# Mutating a nanobody against an anti-sigma factor antagonist

The target is an anti-sigma factor antagonist from an Armatimonadota bacterium.

Target sequence: MTVKLRDATGVAVIEPEGRLDARTAGALRRRLKDLIEGGRHQIVADLRRVEFVDSVGLAALVSGLKLARTHAGDLRLAALQDPVRMIFEITRLYRTFDIHEDPADAVEAFARSMAPRPHAAGVQSVARA

Starting nanobody, numbered sequentially along its chain: EVQLVESGGGLVQPGGSLRLSCVGSGRTSSIWYMGWYRQAPGQEPEFLARIFRSGFLDYADSVKGRFTISRDLAKSTVYLQMDYLKPEDTAVYYCNARDLKTQTEAWGQGTQVTVSS

In silico complex, binder last:
């Protein structure tokens, strides 16, 4: 599995392809660790070309999220294919990650976001406009 | 952007039923999910139910079996059927939607449900 990297206005965008499973999760986990420990704490995973994710692949994404947040950053996801999006719905991981339709939206959200999503808190109540 | 308007709240006796409606208007084509929360005075907001664009349903354990979420796609409307209501169900009920395109969550104004013993 090749994990491509590009830069977008100071945000690291990784572009994994194919399957996120036991055979590929190690490469993804190491790539995320290297980015974060090398100073890149604002990361977007563009999942447009990811066709499959199992529990091991999900764990790699969660591990990267936790590490990024330890460094006051975040790991945001974008462009989930329908089968992969269903997995995040069923596992309730859609509550844990910020998920966007397009990687550009996720990059722009870093420019406007002041705080990462709270862990154990769930969805915050928002005052009506 | 999307705007949400709840209706159907009111006063009901214990054991009774109510059906809440939430009408979405504006840009609704990119809504990922719609759902319901409630908040009683002095308490944290409580998630109740959610319906995803895919049709997947998610319920809080506290209301499973008593509450049913459904939708009418033609009317951009989501419903919450509440059965066997109890005094502890008294709260303001809010509709919520997550829009993937605008990256915003929209909330309605809320509708009061009062279950009088």
């Amino acid at each position: 599995m090749t994990v491509k990297l590009r830069d977008a206005t100071g945000v690291a965008v990784i572009e994994p392809e194919g399957r996120l499973d036991a055979r590929t999760a190690g490469a993804l986990r190491r790539r995320l660790k290297d980015l974060i420990e090398g100073g890149r704490h604002q990361i977007v995973a563009d999942l447009r070309r990811v066709e499959f994710v199992d529990s091991v692949g999900l764990a790699a994404l969660v591990s990267g999220l936790k590490l990024a947040r330890t460094h006051a950053g975040d790991l945001r996801l974008a462009a989930l294919q329908d089968p992969v999006r269903m997995i995040f719905e069923i596992t309730r991981l859609y509550r844990t990650f910020d998920i966007h339709e397009d990687p550009a939206d996720a990059v722009e959200a870093f420019a406007r976001s002041m705080a990462p999503r709270p862990h154990a808190a769930g969805v915050q109540s928002v005052a009506r406009a | 952007e999307v705007q949400l308007v709840e209706s159907g709240g009111g006063l009901v006796q214990p054991g009774g039923s109510l059906r809440l409606s939430c009408v979405g208007s504006g840009r609704t084509s990119s809504i990922w999910y719609m759902g319901w929360y409630r908040q009683a005075p002095g308490q944290e907001p409580e998630f109740l139910a959610r319906i995803f664009r895919s049709g997947f349903l998610d319920y809080a354990d506290s209301v499973k079996g008593r509450f049913t979420i459904s939708r009418d796609l033609a009317k951009s409307t989501v419903y919450l059927q509440m059965d066997y209501l109890k005094p502890e169900d008294t709260a303001v009920y809010y509709c919520n939607a997550r829009d993937l395109k605008t990256q915003t969550e929209a909330w309605g104004q809320g509708t009061q449900v009062t279950v009088s013993s």

Every structure and binding effect described here is predicted by computation, not measured.

Step 1. The mutation is p.Ser54Ala, in CDR2, where the serine hydrogen-bonds to target Glu89. Predicted affinity is essentially unchanged, so the starting design remains the incumbent. Alanine cannot make that bond but rests against target Met86, and this small nonpolar contact may offset the loss.

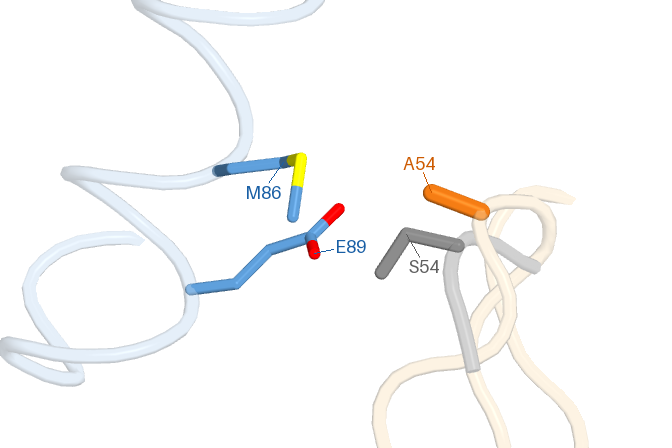
The p.Ser54Ala site with target Met86 and Glu89, showing the old side chain in gray, the new one in orange and target residues in blue. Dashes in these pictures mark polar contacts in a single prediction; the discussion ignores those that don't recur across predictions.

Step 2. This step combines p.Thr28Ile, p.Trp32Phe and p.Tyr33Phe in CDR1 with p.Arg98Phe in CDR3. Binder Trp32 lies against target Arg85, Tyr94 and Ile99 and hydrogen-bonds to Glu89, while binder Tyr33 meets target Tyr94. Binder Arg98 is near the like-charged target Arg117, and Thr28 has no lasting contact. The variant is predicted to bind far worse and is dropped. It has no reliable placement on the target. Losing tryptophan's broad ring and hydrogen-bond donor is a plausible cause, though the four mutations cannot be separated.

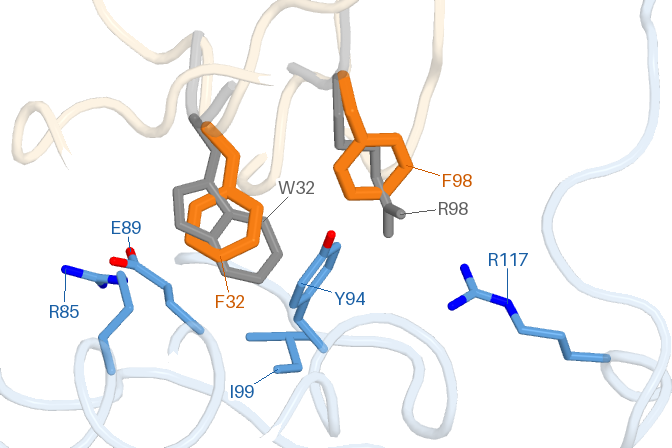
The mutations p.Trp32Phe and p.Arg98Phe, overlaid on the earlier pose, with target Arg85, Glu89, Tyr94, Ile99 and Arg117.

Step 3. In CDR2, p.Arg50Tyr replaces an arginine that both presses on and hydrogen-bonds to target Tyr94, close to the positive charge of target Arg95. The calculation favors the mutation, and this design becomes the incumbent. The tyrosine keeps the packing without the hydrogen bond, the pose shifts, and framework Trp107 picks up target Ser125. Relief of charge repulsion probably helps in this setting.

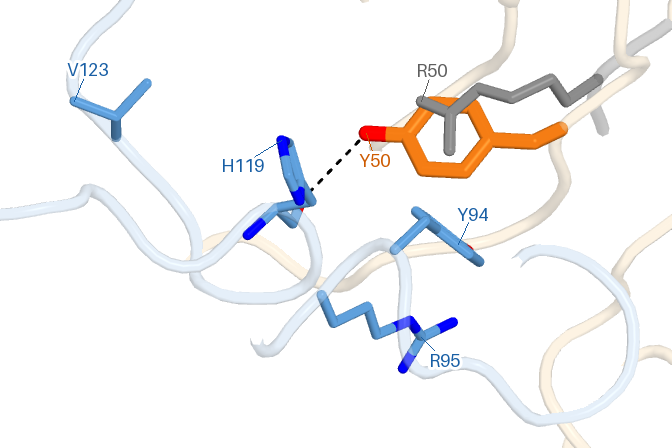
The p.Arg50Tyr site with target Tyr94, Arg95, His119 and Val123.

Step 4. Next come p.Trp32Tyr, p.Tyr33Val, p.Tyr50Arg and p.Arg98Phe. The three original aromatics all touch target Tyr94, with Trp32 also reaching Arg85, Glu89 and Ile99. Binder Arg98 only grazes target Asp98 and Arg117. Predicted affinity is much lower, and the incumbent stays. No trustworthy complex emerges, perhaps because so much of the ring surface around target Tyr94 disappears at once.

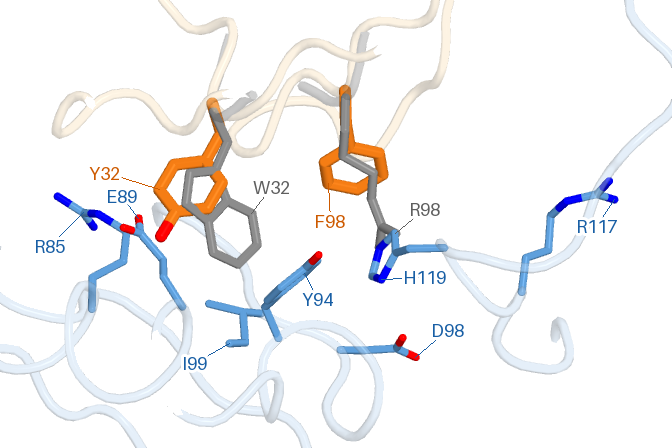
The mutations p.Trp32Tyr and p.Arg98Phe, overlaid on the earlier pose, with target residues including Glu89, Tyr94 and Arg117.

Step 5. The mutations are p.Ser30Val, p.Tyr50Lys, p.Tyr59Val and p.Arg98Ser. Binder Ser30 brushes target Glu101, Tyr50 rests on target Tyr94, and Tyr59 forms a backbone hydrogen bond to target Arg92. Binder Arg98 has only its glancing contacts. The set is strongly disfavored by the calculation and is discarded. Its binding mode is uncertain. Lysine could bring back repulsion from target Arg95, but no single mutation can be blamed.

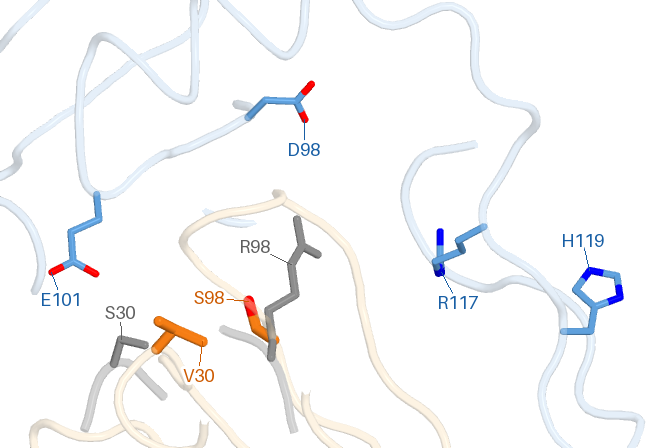
The mutations p.Arg98Ser and p.Ser30Val with target Asp98, Glu101, Arg117 and His119.

Step 6. Here p.Arg98Phe is tested alone, on the CDR3 residue that skims target Asp98 and Arg117. The variant is predicted to bind about as well as the incumbent, which is retained. The phenylalanine lies against target Arg117 and binder Leu100 gains target His100, while binder Trp107 loses target Ser125. These changes seem to cancel, so this mutation is unlikely to explain steps 2 and 4 by itself.

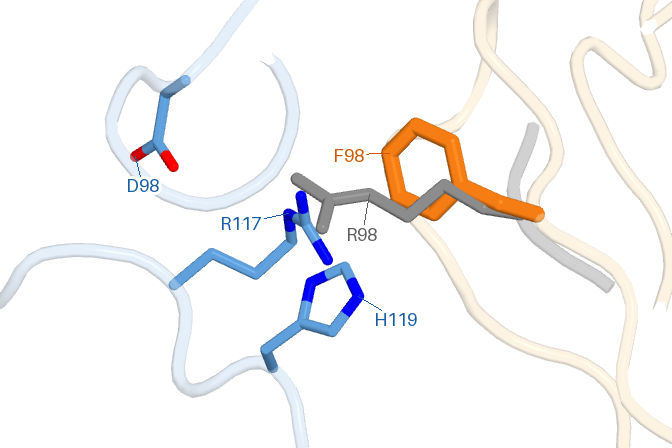
The p.Arg98Phe site with target Asp98, Arg117 and His119.

Step 7. Two CDR2 charges are reversed by p.Arg53Asp and p.Asp58Lys. Binder Arg53 sits near target Arg85. Binder Asp58 forms salt bridges with target Arg92 and Arg95 and hydrogen-bonds to Tyr94. The pair is expected to reduce affinity sharply and is not kept. The nanobody has no dependable pose. Putting lysine between two arginines, where an acid was paired with both, is the likelier problem, although neither mutation is tested separately.

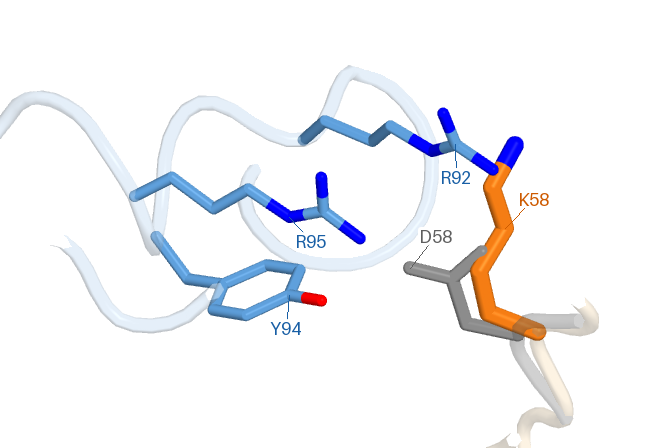
The mutation p.Asp58Lys, overlaid on the earlier pose, with target Arg92, Tyr94 and Arg95.

Step 8. The single mutation p.Trp32Tyr alters the CDR1 residue that covers target Arg85, Glu89, Tyr94 and Ile99 and hydrogen-bonds to Glu89. This design is inferior by the score, so tryptophan stays. Tyrosine preserves the hydrogen bond but loses the packing. The pose moves, and binder Lys101 gains a backbone hydrogen bond to target His100. The position apparently needs the larger ring as well as a donor.

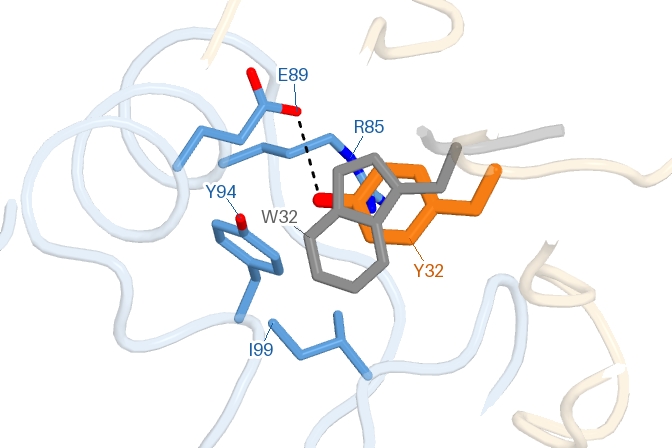
The p.Trp32Tyr site with target Arg85, Glu89, Tyr94 and Ile99.

Step 9. This step joins p.Trp32Tyr, p.Tyr33Val, p.Phe56Trp and p.Arg98Phe. Binder Phe56, in CDR2, leans on target Glu89 and Ile90. Binder Trp32 and Tyr33 meet target Tyr94 as before, and binder Arg98 remains peripheral. The combination is predicted to bind much worse, leaving the incumbent in place. No convincing arrangement is found. The loss exceeds that from p.Trp32Tyr alone, which casts suspicion on the mutations at 33 and 56.

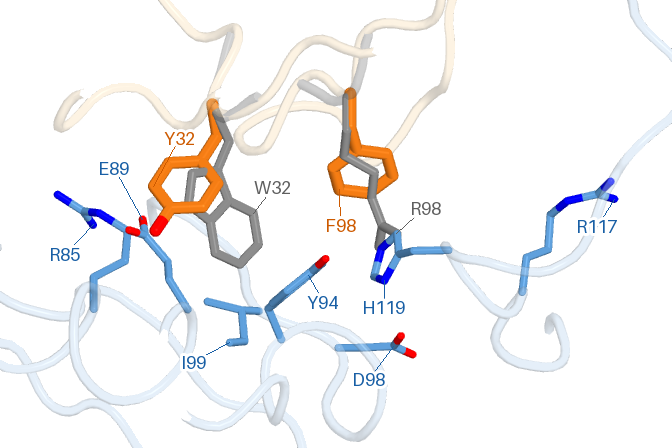
The mutations p.Trp32Tyr and p.Arg98Phe, overlaid on the earlier pose, with target residues including Arg85, Tyr94 and Asp98.

Step 10. The mutations p.Phe52His and p.Gln103Met come together. In CDR2, Phe52 contacts target Glu89 and Tyr94. In CDR3, Gln103 lies along target Ile99 and His100 and hydrogen-bonds to the Ile99 backbone. The calculation heavily disfavors the pair, and it is set aside. The resulting pose is unreliable. Histidine is smaller and more polar than phenylalanine, and methionine cannot replace the amide's hydrogen bond, so either could be responsible.

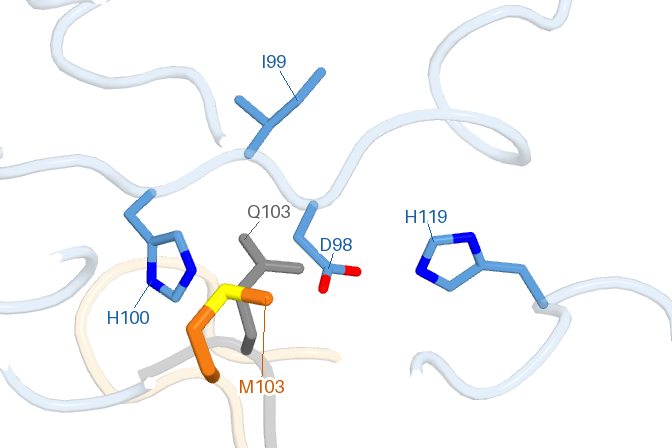
The mutation p.Gln103Met, overlaid on the earlier pose, with target Asp98, Ile99, His100 and His119.

Step 11. With p.Tyr33Ser, a small polar side chain replaces the CDR1 ring that touches target Tyr94. Predicted affinity is far lower, and Tyr33 is kept. This mutation alone leaves the nanobody without a well-defined pose. The ring probably helps enclose target Tyr94 and may also brace neighboring binder residues. Its loss could likewise have contributed in steps 4 and 9.

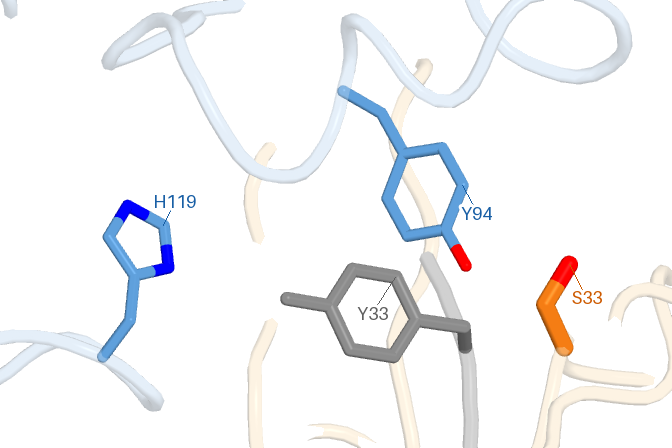
The p.Tyr33Ser site with target Tyr94 and His119.

Step 12. Two conservative mutations, p.Leu100Ile and p.Lys101Arg, are made in CDR3. Binder Leu100 touches target Glu101, and their backbones share a hydrogen bond. Binder Lys101 makes only faint contact with target His100, Glu101 and Asp105. The pair is expected to enhance affinity and gives the new incumbent. In a shifted pose, the isoleucine keeps leucine's contacts and adds target His100. The arginine forms a salt bridge with target Asp105 and a backbone hydrogen bond to His100. Together these gains plausibly outweigh a lost contact with target Ser125 and the approach of binder Arg98 to target Arg128.

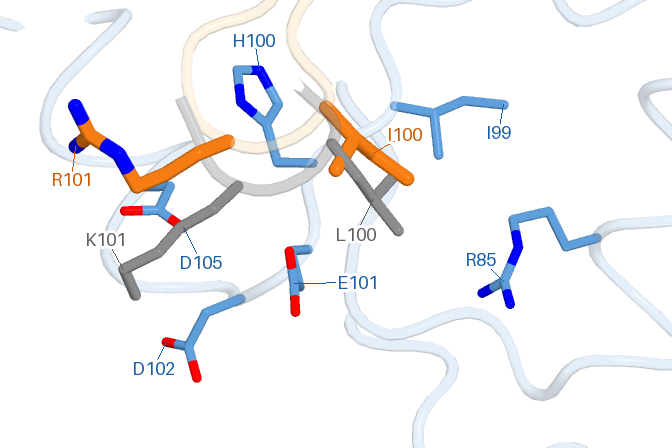
The mutations p.Leu100Ile and p.Lys101Arg with target residues including His100, Glu101 and Asp105.

Step 13. The mutation p.Tyr50Arg restores the original residue in place of the tyrosine resting on target Tyr94. By the score it is greatly inferior, and the incumbent holds. Arginine recovers its hydrogen bond to target Tyr94 but again sits near Arg95, and binder Asp58 loses its packing against target Arg92. As in step 3, repulsion appears to outweigh the bond in these surroundings.

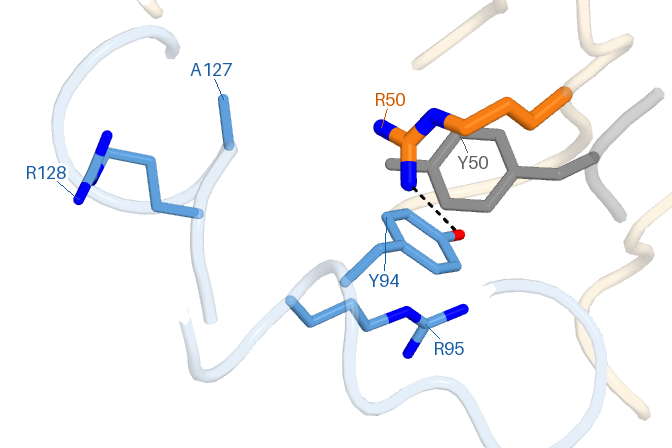
The p.Tyr50Arg site with target Tyr94, Arg95, Ala127 and Arg128.

Step 14. Now p.Tyr50Arg is combined with p.Asp99Ser, p.Ile100Leu and p.Gln103Ser in CDR3. Binder Tyr50 meets target Tyr94, binder Asp99 has no stable partner, and binder Ile100 touches target His100 and Glu101. Binder Gln103 runs along target Asp98, Ile99 and His100, bonding to the Ile99 backbone. The variant is predicted to bind better and takes over as the incumbent. Ser103 keeps that bond and adds a hydrogen bond to target Asp98 and a backbone one to Arg128. Leu100 packs against target Arg85 and Ile99, while Ser99 just brushes Ile99. Binder Arg98 now bonds to the backbones of target Tyr94 and Phe97. Arg50 is still near target Arg95, but bonds to both Tyr94 and the Ala127 backbone. Binder Phe47 loses its contact with target Arg95, and Asp58 loses its Tyr94 bond and Arg92 packing. The altered CDR3 seems to compensate for arginine at 50, though no one mutation can take the credit.

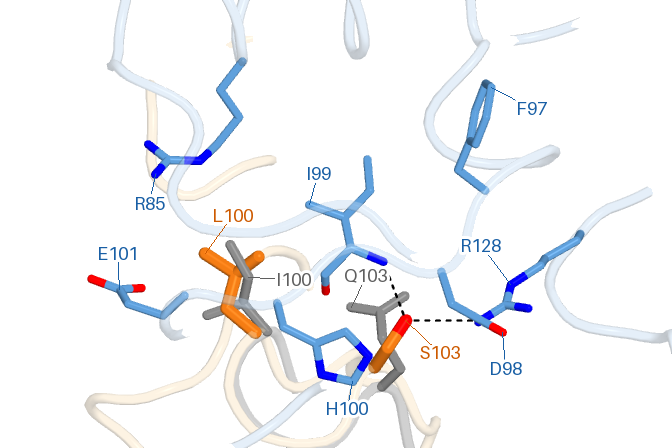
The mutations p.Gln103Ser and p.Ile100Leu with target residues including Arg85, Asp98, Ile99 and Arg128.

Step 15. The mutations p.Tyr33Met and p.Phe52Trp change two rings that contact target Tyr94, with Phe52 also touching Glu89. They are expected to reduce affinity greatly and are not adopted. No credible pose is obtained. Methionine lacks a flat aromatic face and tryptophan may crowd the site, but their effects cannot be told apart.

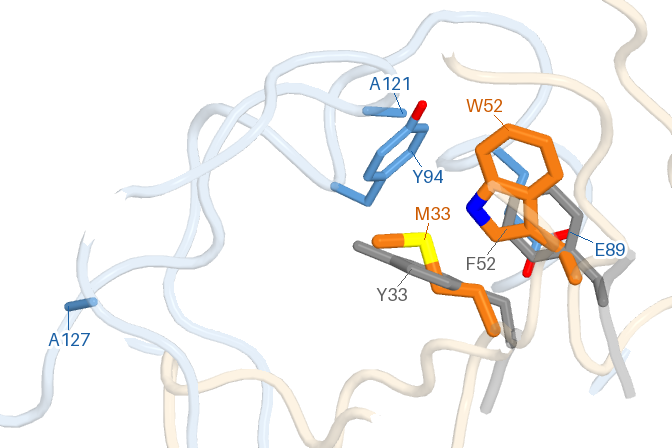
The mutations p.Phe52Trp and p.Tyr33Met with target Glu89, Tyr94, Ala121 and Ala127.

The best design overall comes from step 14. It has a confidently modelled interface and is predicted to bind far better than the start. Because positions 50 and 100 have reverted, its net mutations are p.Asp99Ser, p.Lys101Arg and p.Gln103Ser, all in CDR3.

Final sequence: EVQLVESGGGLVQPGGSLRLSCVGSGRTSSIWYMGWYRQAPGQEPEFLARIFRSGFLDYADSVKGRFTISRDLAKSTVYLQMDYLKPEDTAVYYCNARSLRTSTEAWGQGTQVTVSS

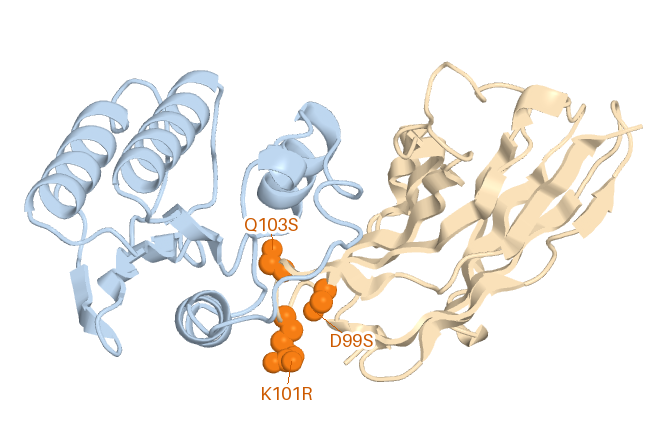
The final complex, with the target in pale blue, the binder in pale orange and side chains that differ from the start as orange spheres.

Against this target, the predictions favor an aromatic cluster around target Glu89, Ile90 and Tyr94, formed by binder Trp32, Tyr33, Phe52 and Phe56. Single mutations support the large ring at 32 and the tyrosine at 33, whereas the evidence for 52 and 56 comes only from combinations. The preferred designs also keep an acid at binder position 58, facing target Arg92 and Arg95. Position 54 accepts either serine or alanine.

In CDR3, the predictions favor a loop that hydrogen-bonds along target Phe97 to Glu101, with an aliphatic residue at binder position 100, arginine at 101 and serines at 99 and 103. These are supported as a group, and the salt bridge from step 12 is absent in the final model. Position 50 depends on context: tyrosine is preferred with the earlier loops, while arginine is accommodated with the final one. The calculations argue against shrinking the rings at 32 and 33, and against placing positive charge near target Arg92 and Arg95 without compensating contacts.